Client: The target is a DUF3786 domain-containing protein from Eubacteriales.

Target sequence: MAKEITSNYEMACLKWKEVFKNMDKEELMKELPELKVEGEYLVIYHFGRKFGVHMENGEIIAMEDDLPISVSEKFNIYLLFHYIKPNSKIKGEWVTFEKLKNTSQFKPAFVKSVLEPFAKAFAGHMDKLEEACEKIGGKRIKASDMGYELKAFECIPVQFLFWDEDEEFESRASMLFDISCTDFIHEESIVTIASVGVERLIQVAGLNKSENTFDMR

Starting minibinder: MEEEEIVASVFNGLAFFIVYRNKDGSYTIKASSLMEEFYLDMGFTPEEIKEIGKKLYEEEKKR

The predicted pose of the binder on its target:
Amino acid sequence: MAKEITSNYEMACLKWKEVFKNMDKEELMKELPELKVEGEYLVIYHFGRKFGVHMENGEIIAMEDDLPISVSEKFNIYLLFHYIKPNSKIKGEWVTFEKLKNTSQFKPAFVKSVLEPFAKAFAGHMDKLEEACEKIGGKRIKASDMGYELKAFECIPVQFLFWDEDEEFESRASMLFDISCTDFIHEESIVTIASVGVERLIQVAGLNKSENTFDMR
Amino acid sequence: MEEEEIVASVFNGLAFFIVYRNKDGSYTIKASSLMEEFYLDMGFTPEEIKEIGKKLYEEEKKR
Repeated sequence: MAKEITSNYEMACLKWKEVFKNMDKEELMKELPELKVEGEYLVIYHFGRKFGVHMENGEIIAMEDDLPISVSEKFNIYLLFHYIKPNSKIKGEWVTFEKLKNTSQFKPAFVKSVLEPFAKAFAGHMDKLEEACEKIGGKRIKASDMGYELKAFECIPVQFLFWDEDEEFESRASMLFDISCTDFIHEESIVTIASVGVERLIQVAGLNKSENTFDMR
Repeated sequence: MEEEEIVASVFNGLAFFIVYRNKDGSYTIKASSLMEEFYLDMGFTPEEIKEIGKKLYEEEKKR
């Protein structure tokens, strides 16, 4: 019998929930000062979506909406908590994905699974991209036709850069990361973070998502 | 070992597989180290993990 990938990733989330339950929450909050306590939850925002992580049982809830929570969103949160290195700080040095530590082998997948779907989804829809970026709390930057700095997490800002199509050229996208992001989370998770960012923008914009991977939502 | 050159990477939203071309012209498909760890923890055998990678790579080639 073939195991379904989505259901097996939900089982992996049970592992990470157990890892979180055994963590020192006070020490975690010192390393991630963005975490705030509301009732029994540690609160964290992921691309403008408010999540609560229950301090006793590790359950993740969406605190301000009733949209489904993807496995990718849960993984990004649990893995941020697990992989953060002591005394990590944003450095303010923006680099392309392949210049991050130990990422070059993942570059082709990043292009095909993140950048190309981003460019395709928003081709001819630059106004919707702008609206979606503003709705999730992004800050406009002077780069590309449409550039925004979005907070995957407060500690992991990402620059989403977009060039719209015209009569000669197809749309194109790029992303820049603060070089410190691999001090906060595993380098493989950067692709999952970027993918969640694109899917959030598509969802908020009310557009159709790419069909280049199986649907995790 | 005969693994030489990375020729592709496949990402399905969470999992990475890397495709290597061996010196003899055959291909090896491996989950990334993080994803291999997750699959093994979920009870997949190494052969099942390899088969997942083959399916994802075949679907990627159709695009």

Consultant: All structures and changes in binding here are computed predictions, unconfirmed by measurement.

Client: What happens with F11L and L14Y in the binder?

Consultant: Binder F11, on the first strand, packs against target S113, V191, T192 and S195, and its backbone hydrogen-bonds to S113. Loop residue L14 rests on target Y9, V71, S72 and F75. Predicted affinity falls, and the mutant has no reliable docked position. Leucine may underfill the ring's site, or tyrosine may crowd its own. The starting design remains the current lead.

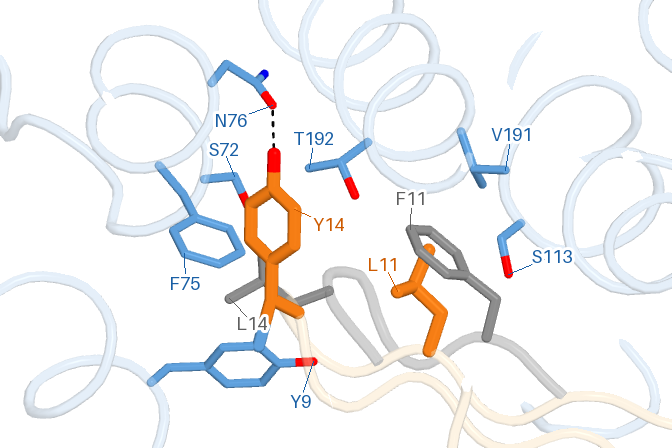
F11L and L14Y near target Y9, F75, V191 and T192, with old side chains gray, new ones orange and target residues blue. Throughout, dashed lines are the polar contacts of just the one model drawn; the description keeps to bonds found in a majority of the models.

Client: What about S32F with M35R?

Consultant: The binder's loop residue S32 touches target F106 and hydrogen-bonds to E188, while M35, in the first helix, only grazes target Y9 and E188. Computed binding goes down sharply, leaving no trustworthy model of the complex. Phenylalanine cannot make serine's side-chain hydrogen bond and may be too large here, though the arginine could also be responsible.

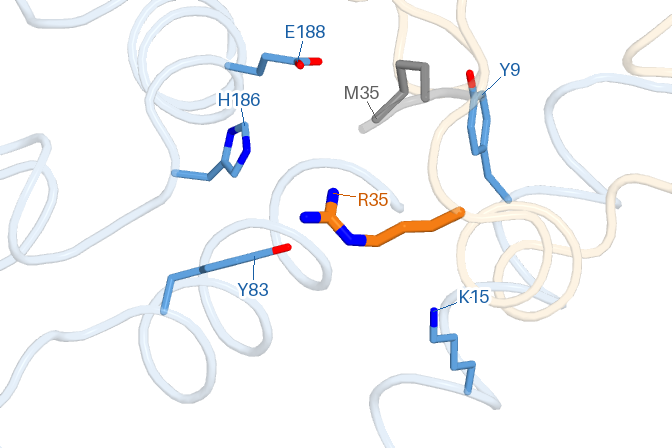
M35R overlaid on the current lead's pose, near target Y9, H186 and E188.

Client: Suppose F11L is paired with L34H.

Consultant: Binder F11 lies against the target's V191 and T192 patch. L34, in the first helix, packs on target Y83, H186 and E188, and its backbone hydrogen-bonds to E188. This is a much poorer predicted binder, with no dependable placement. Shrinking one hydrophobic contact while making another polar probably weakens both.

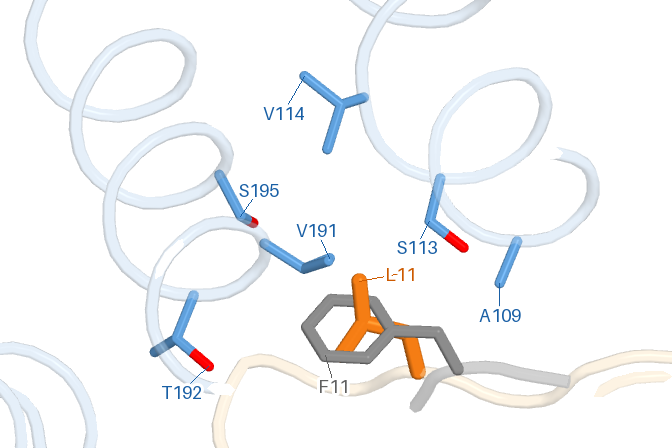
F11L beside target S113, V191, T192 and S195.

Client: How do S9T, F16N and L34Y fare together?

Consultant: Binder S9 hydrogen-bonds to the target backbone at Q105 and A109. F16, on the second strand, covers target F106, A109, E188 and V191, and L34 sits against target Y83 and H186. The mutant scores far below the current lead in the predictions, and its docking is uncertain. Asparagine seems ill suited to the largely nonpolar patch under F16, but the replacements cannot be judged separately.

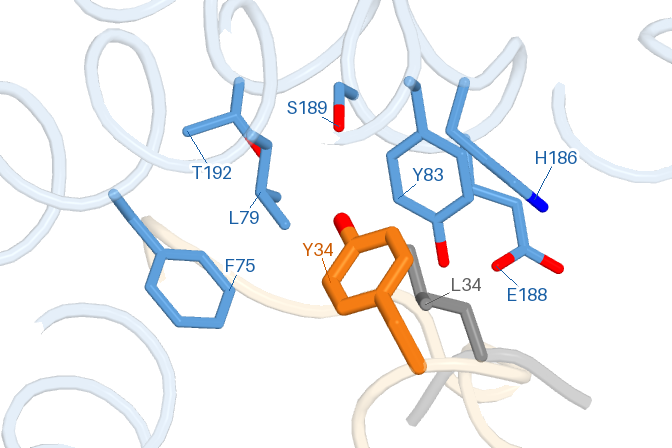
L34Y among target L79, Y83, H186 and E188.

Client: And F38I alone?

Consultant: F38, in the binder's first helix, packs on target W16, F75 and L79. Predicted affinity is about unchanged. Isoleucine reaches only W16, and binder F11 loses its hydrogen bond to target S113 and its contact with S195, while binder N12 gains a hydrogen bond to target Y9. These shifts may offset one another, and the ring appears dispensable. The current lead stays as it is.

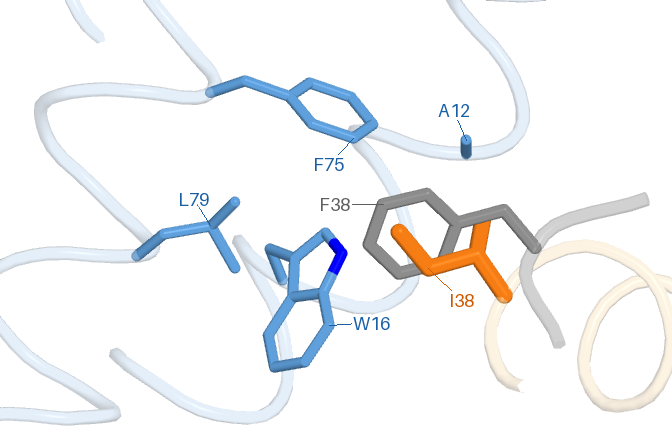
F38I facing target W16, F75 and L79.

Client: What if F38I comes with F16L and S32P?

Consultant: Binder F16 and S32 both touch target F106 and E188, the serine hydrogen-bonding to E188, while F38 lies on the target's W16, F75 and L79. Computed binding goes up, so this becomes the current lead. L16 keeps the F106 contact, P32 packs on F106 and E188, and I38 meets F75. The backbone of binder M35 gains a hydrogen bond to target E188, though binder L14 loses target V71.

Proline may stiffen the approach to the helix and present its backbone to the glutamate. Since F38I was neutral alone, the gain probably involves one or both of the other replacements.

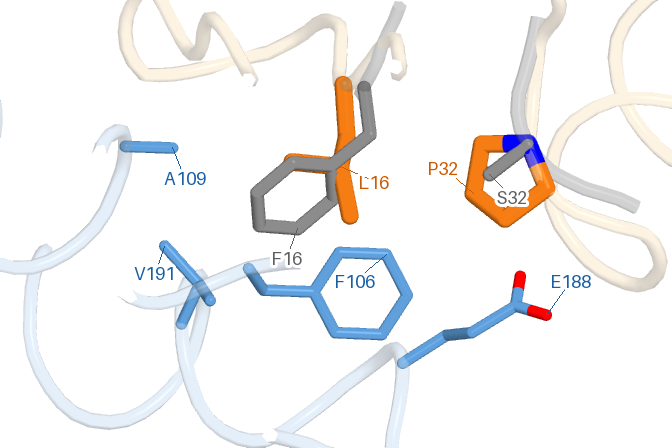
F16L and S32P around target F106, A109, E188 and V191.

Client: What do I18V and Y39F do to that design?

Consultant: I18, on the binder's second strand, packs on target Q105 and F106. Helix residue Y39 has no persistent target contact in the current lead. The mutant is a better predicted binder, and both replacements carry forward. V18 keeps the same partners, F39 makes no lasting contact either, and binder L16 now touches target E188. A smaller side chain may let the strand settle closer, but the contacts do not show which replacement helps.

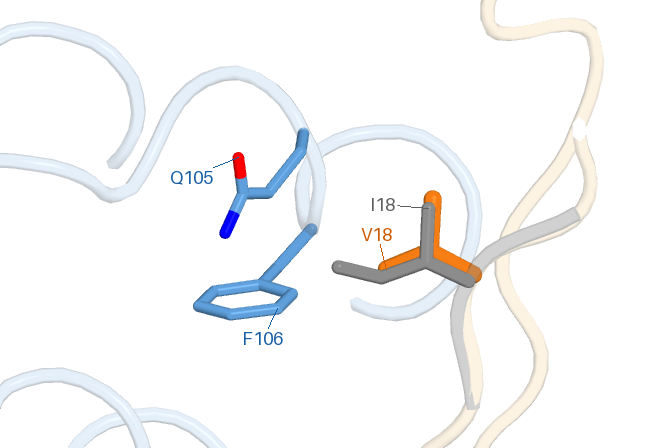
I18V against target Q105 and F106.

Client: How about L34I and R63H?

Consultant: Binder L34 packs on target Y83, H186 and E188, while R63, at the binder's end, only brushes target K112 and S113. Predicted affinity falls, so neither is kept. I34 retains leucine's contacts, including the backbone hydrogen bond, and adds target L79. H63 skims K112, and binder L16 loses target E188. Isoleucine's branching near the backbone may fit less well, but the contacts give no clear explanation.

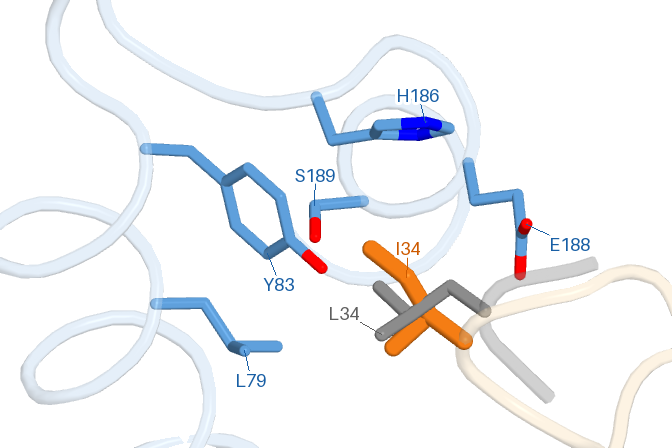
L34I beside target L79, Y83, H186 and E188.

Client: What does N12D do?

Consultant: N12, in a binder loop, packs on target M216. With aspartate, computed binding goes up, making this the current lead. D12 forms a backbone hydrogen bond to target R217 in place of the M216 contact, and binder F44 loses touch with target N8. The gain belongs to this replacement alone. A negative charge near the arginine plausibly helps, although no salt bridge is modelled.

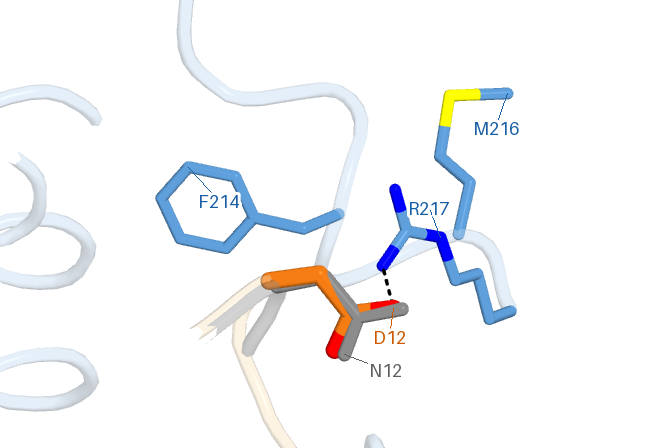
N12D near target F214, M216 and R217.

Client: And E4D, I29V and P46E together?

Consultant: Binder E4 is on the first strand, I29 on the third and P46 in the second helix, and none keeps regular contact with the target. The mutant scores about level with the current lead in the predictions and is not adopted. The new side chains also stay clear of the target, which probably explains the tolerance.

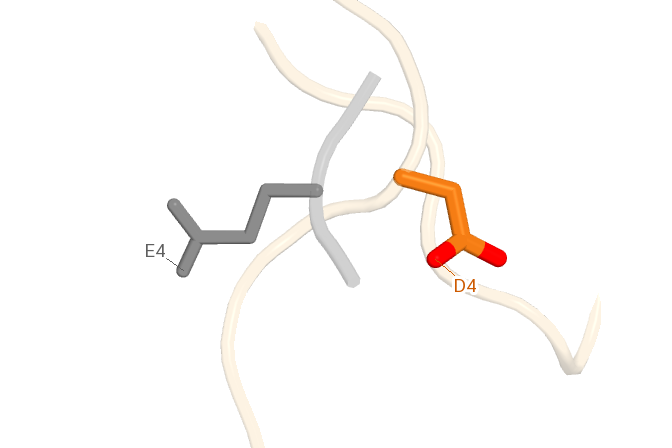
E4D, with no target residue close enough to be drawn.

Client: What comes of L16H with T45Q?

Consultant: Binder L16 packs on target F106 and E188, while loop residue T45 has no stable target partner. Predicted affinity falls steeply. H16 hydrogen-bonds to the backbone of target E188 and touches V191, but gives up F106, and Q45 finds no partner. Binder D12 picks up target F214, while L14 loses target V71. The likeliest reading is that a polar contact cannot repay the lost hydrophobic packing on F106, though the glutamine's effect is not isolated.

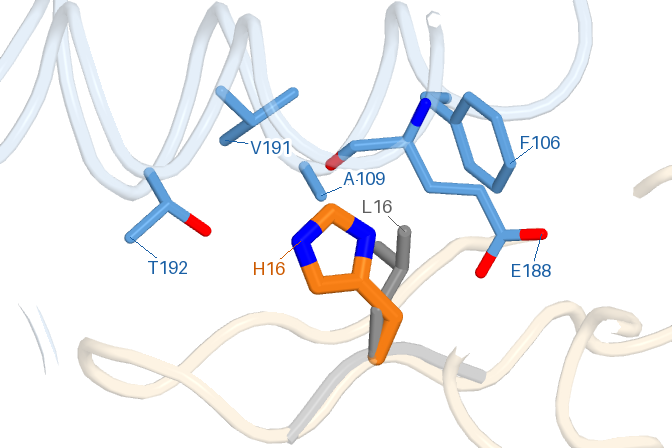
L16H among target F106, E188 and V191.

Client: What if T45Q accompanies P32K and D41W?

Consultant: Binder P32 rests on target F106 and E188, and D41, in the first helix, packs against target K15 and forms a salt bridge with it. T45 has no consistent contact. The result is a far poorer predicted binder that cannot be docked with confidence. Tryptophan removes the charge pairing and lysine removes proline's rigidity, so either could be costly.

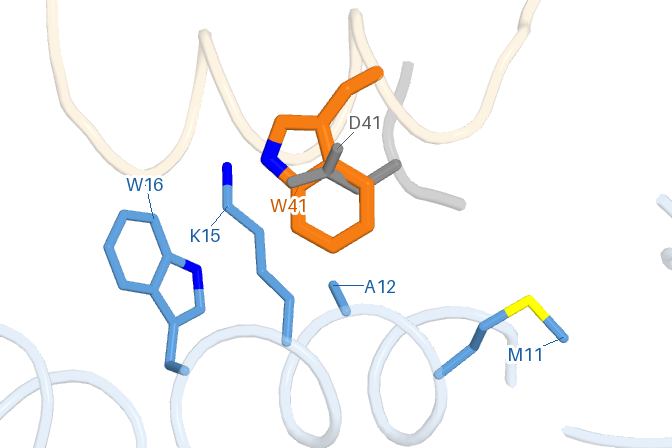
D41W superimposed on the current lead's pose, near target A12, K15 and W16.

Client: How does the combination of F11M, P32V and E48V do?

Consultant: Binder F11 sits on target S113, V191, T192 and S195, and P32 on target F106 and E188. E48, in the second helix, has no sustained contact. Computed binding goes down heavily, and no convincing arrangement emerges. Both interface replacements are hydrophobic, which suggests that the shape of the flat ring or the constraint of proline matters too.

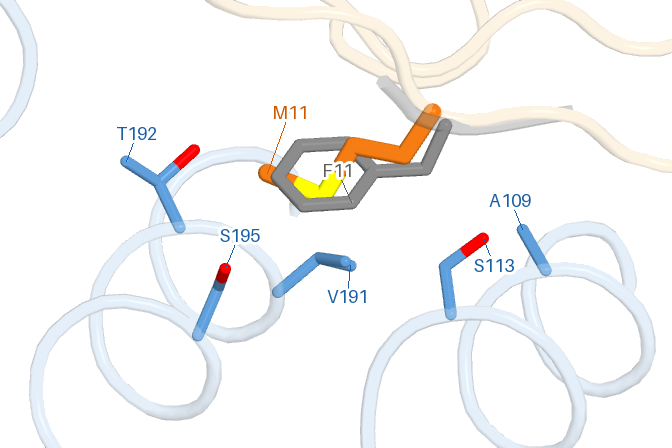
F11M placed on the current lead's pose, beside target S113, V191, T192 and S195.

Client: What about V18L, L34Y and E60D?

Consultant: Binder V18 touches target Q105 and F106, and L34 packs on target Y83, H186 and E188. E60, in the second helix, meets target K112 through packing, a salt bridge and a backbone hydrogen bond. In the predictions, this mutant scores far below the current lead.

The binder shifts on the target. Y34 moves onto target W16, F75 and L79, leaving Y83 and H186 and trading its backbone hydrogen bond to E188 for one to W16. L18 keeps its partners, and D60 keeps its polar links but loses the packing. Binder I6 lets go of target Q105, L16 loses target E188, and F11 loses its hydrogen bond to target S113. New contacts with target Y9 and F106 apparently do not compensate. Tyrosine may be too bulky for leucine's place, though the other replacements could contribute.

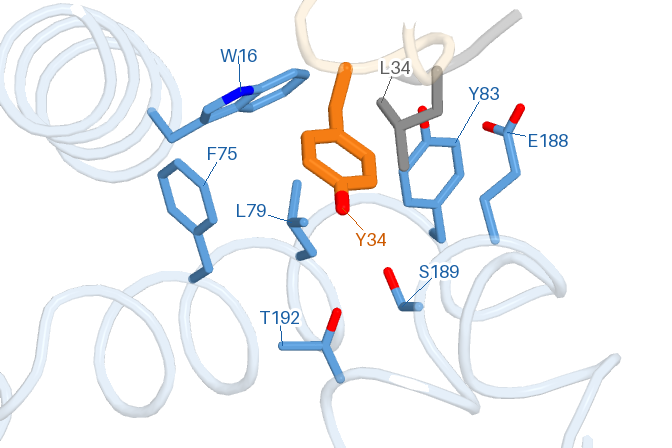
L34Y among target W16, F75, L79, Y83 and E188.

Client: And F11V, L16F and L34R?

Consultant: Binder F11 covers the target's V191 and T192 patch, L16 touches target F106 and E188, and L34 lies on target Y83 and H186. Predicted affinity falls a long way, with no credible binding position. Phenylalanine at 16 was compatible with docking in the starting design, so suspicion rests more on the small valine and the long, charged arginine.

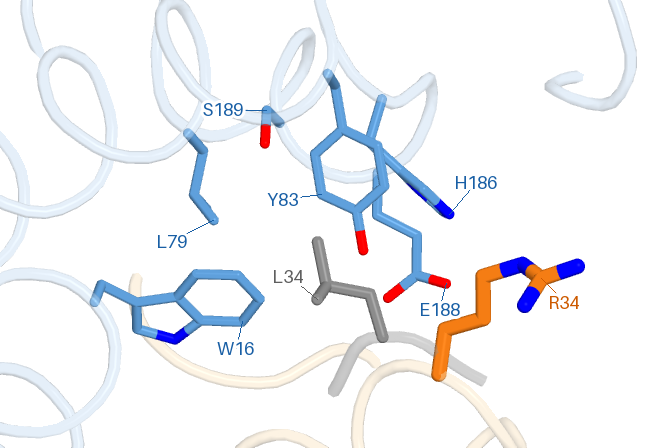
L34R laid over the current lead's pose, near target Y83, H186 and E188.

Client: Which design comes out best overall?

Consultant: The one carrying N12D, F16L, I18V, S32P, F38I and Y39F. It is a far better predicted binder than the start, and its interface is modelled with confidence.

Final sequence: MEEEEIVASVFDGLALFVVYRNKDGSYTIKAPSLMEEIFLDMGFTPEEIKEIGKKLYEEEKKR

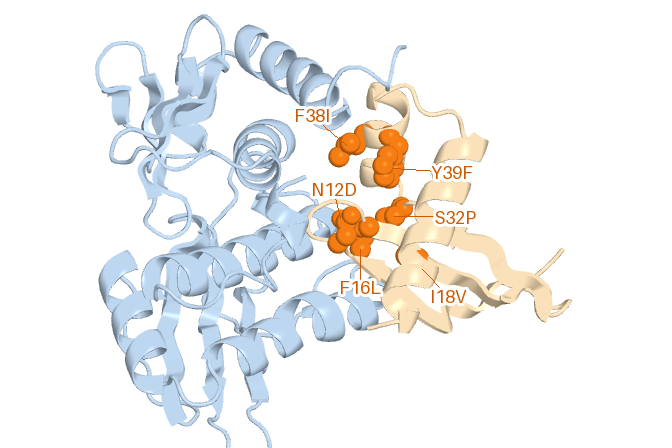
The final complex, with the target pale blue, the binder pale orange and side chains that differ from the start as orange spheres.

Client: So what does this target want from a binder?

Consultant: The predictions favor an aromatic F11 against target V191 and T192, and leucine at 34 against target Y83 and H186. Every mutant altering either fared worse, though always alongside other replacements. Around target F106 they favor compact nonpolar side chains, namely binder L16, V18 and P32, with the backbone at the start of the first helix hydrogen-bonding to target E188. Binder L14 and I38 supply hydrophobic contact with target F75, and position 38 needs no ring.

Among polar residues, the best supported choice is aspartate at binder position 12, near target R217. The best model also keeps binder E37 and D41 paired with target K15, E60 with target K112, and S9 bonded to the target backbone. The predictions argue against polar side chains at 16, smaller or more flexible ones at 11, and bulky or charged ones at 32 and 34, while changes away from the interface, at 4, 29 and 46, offer little.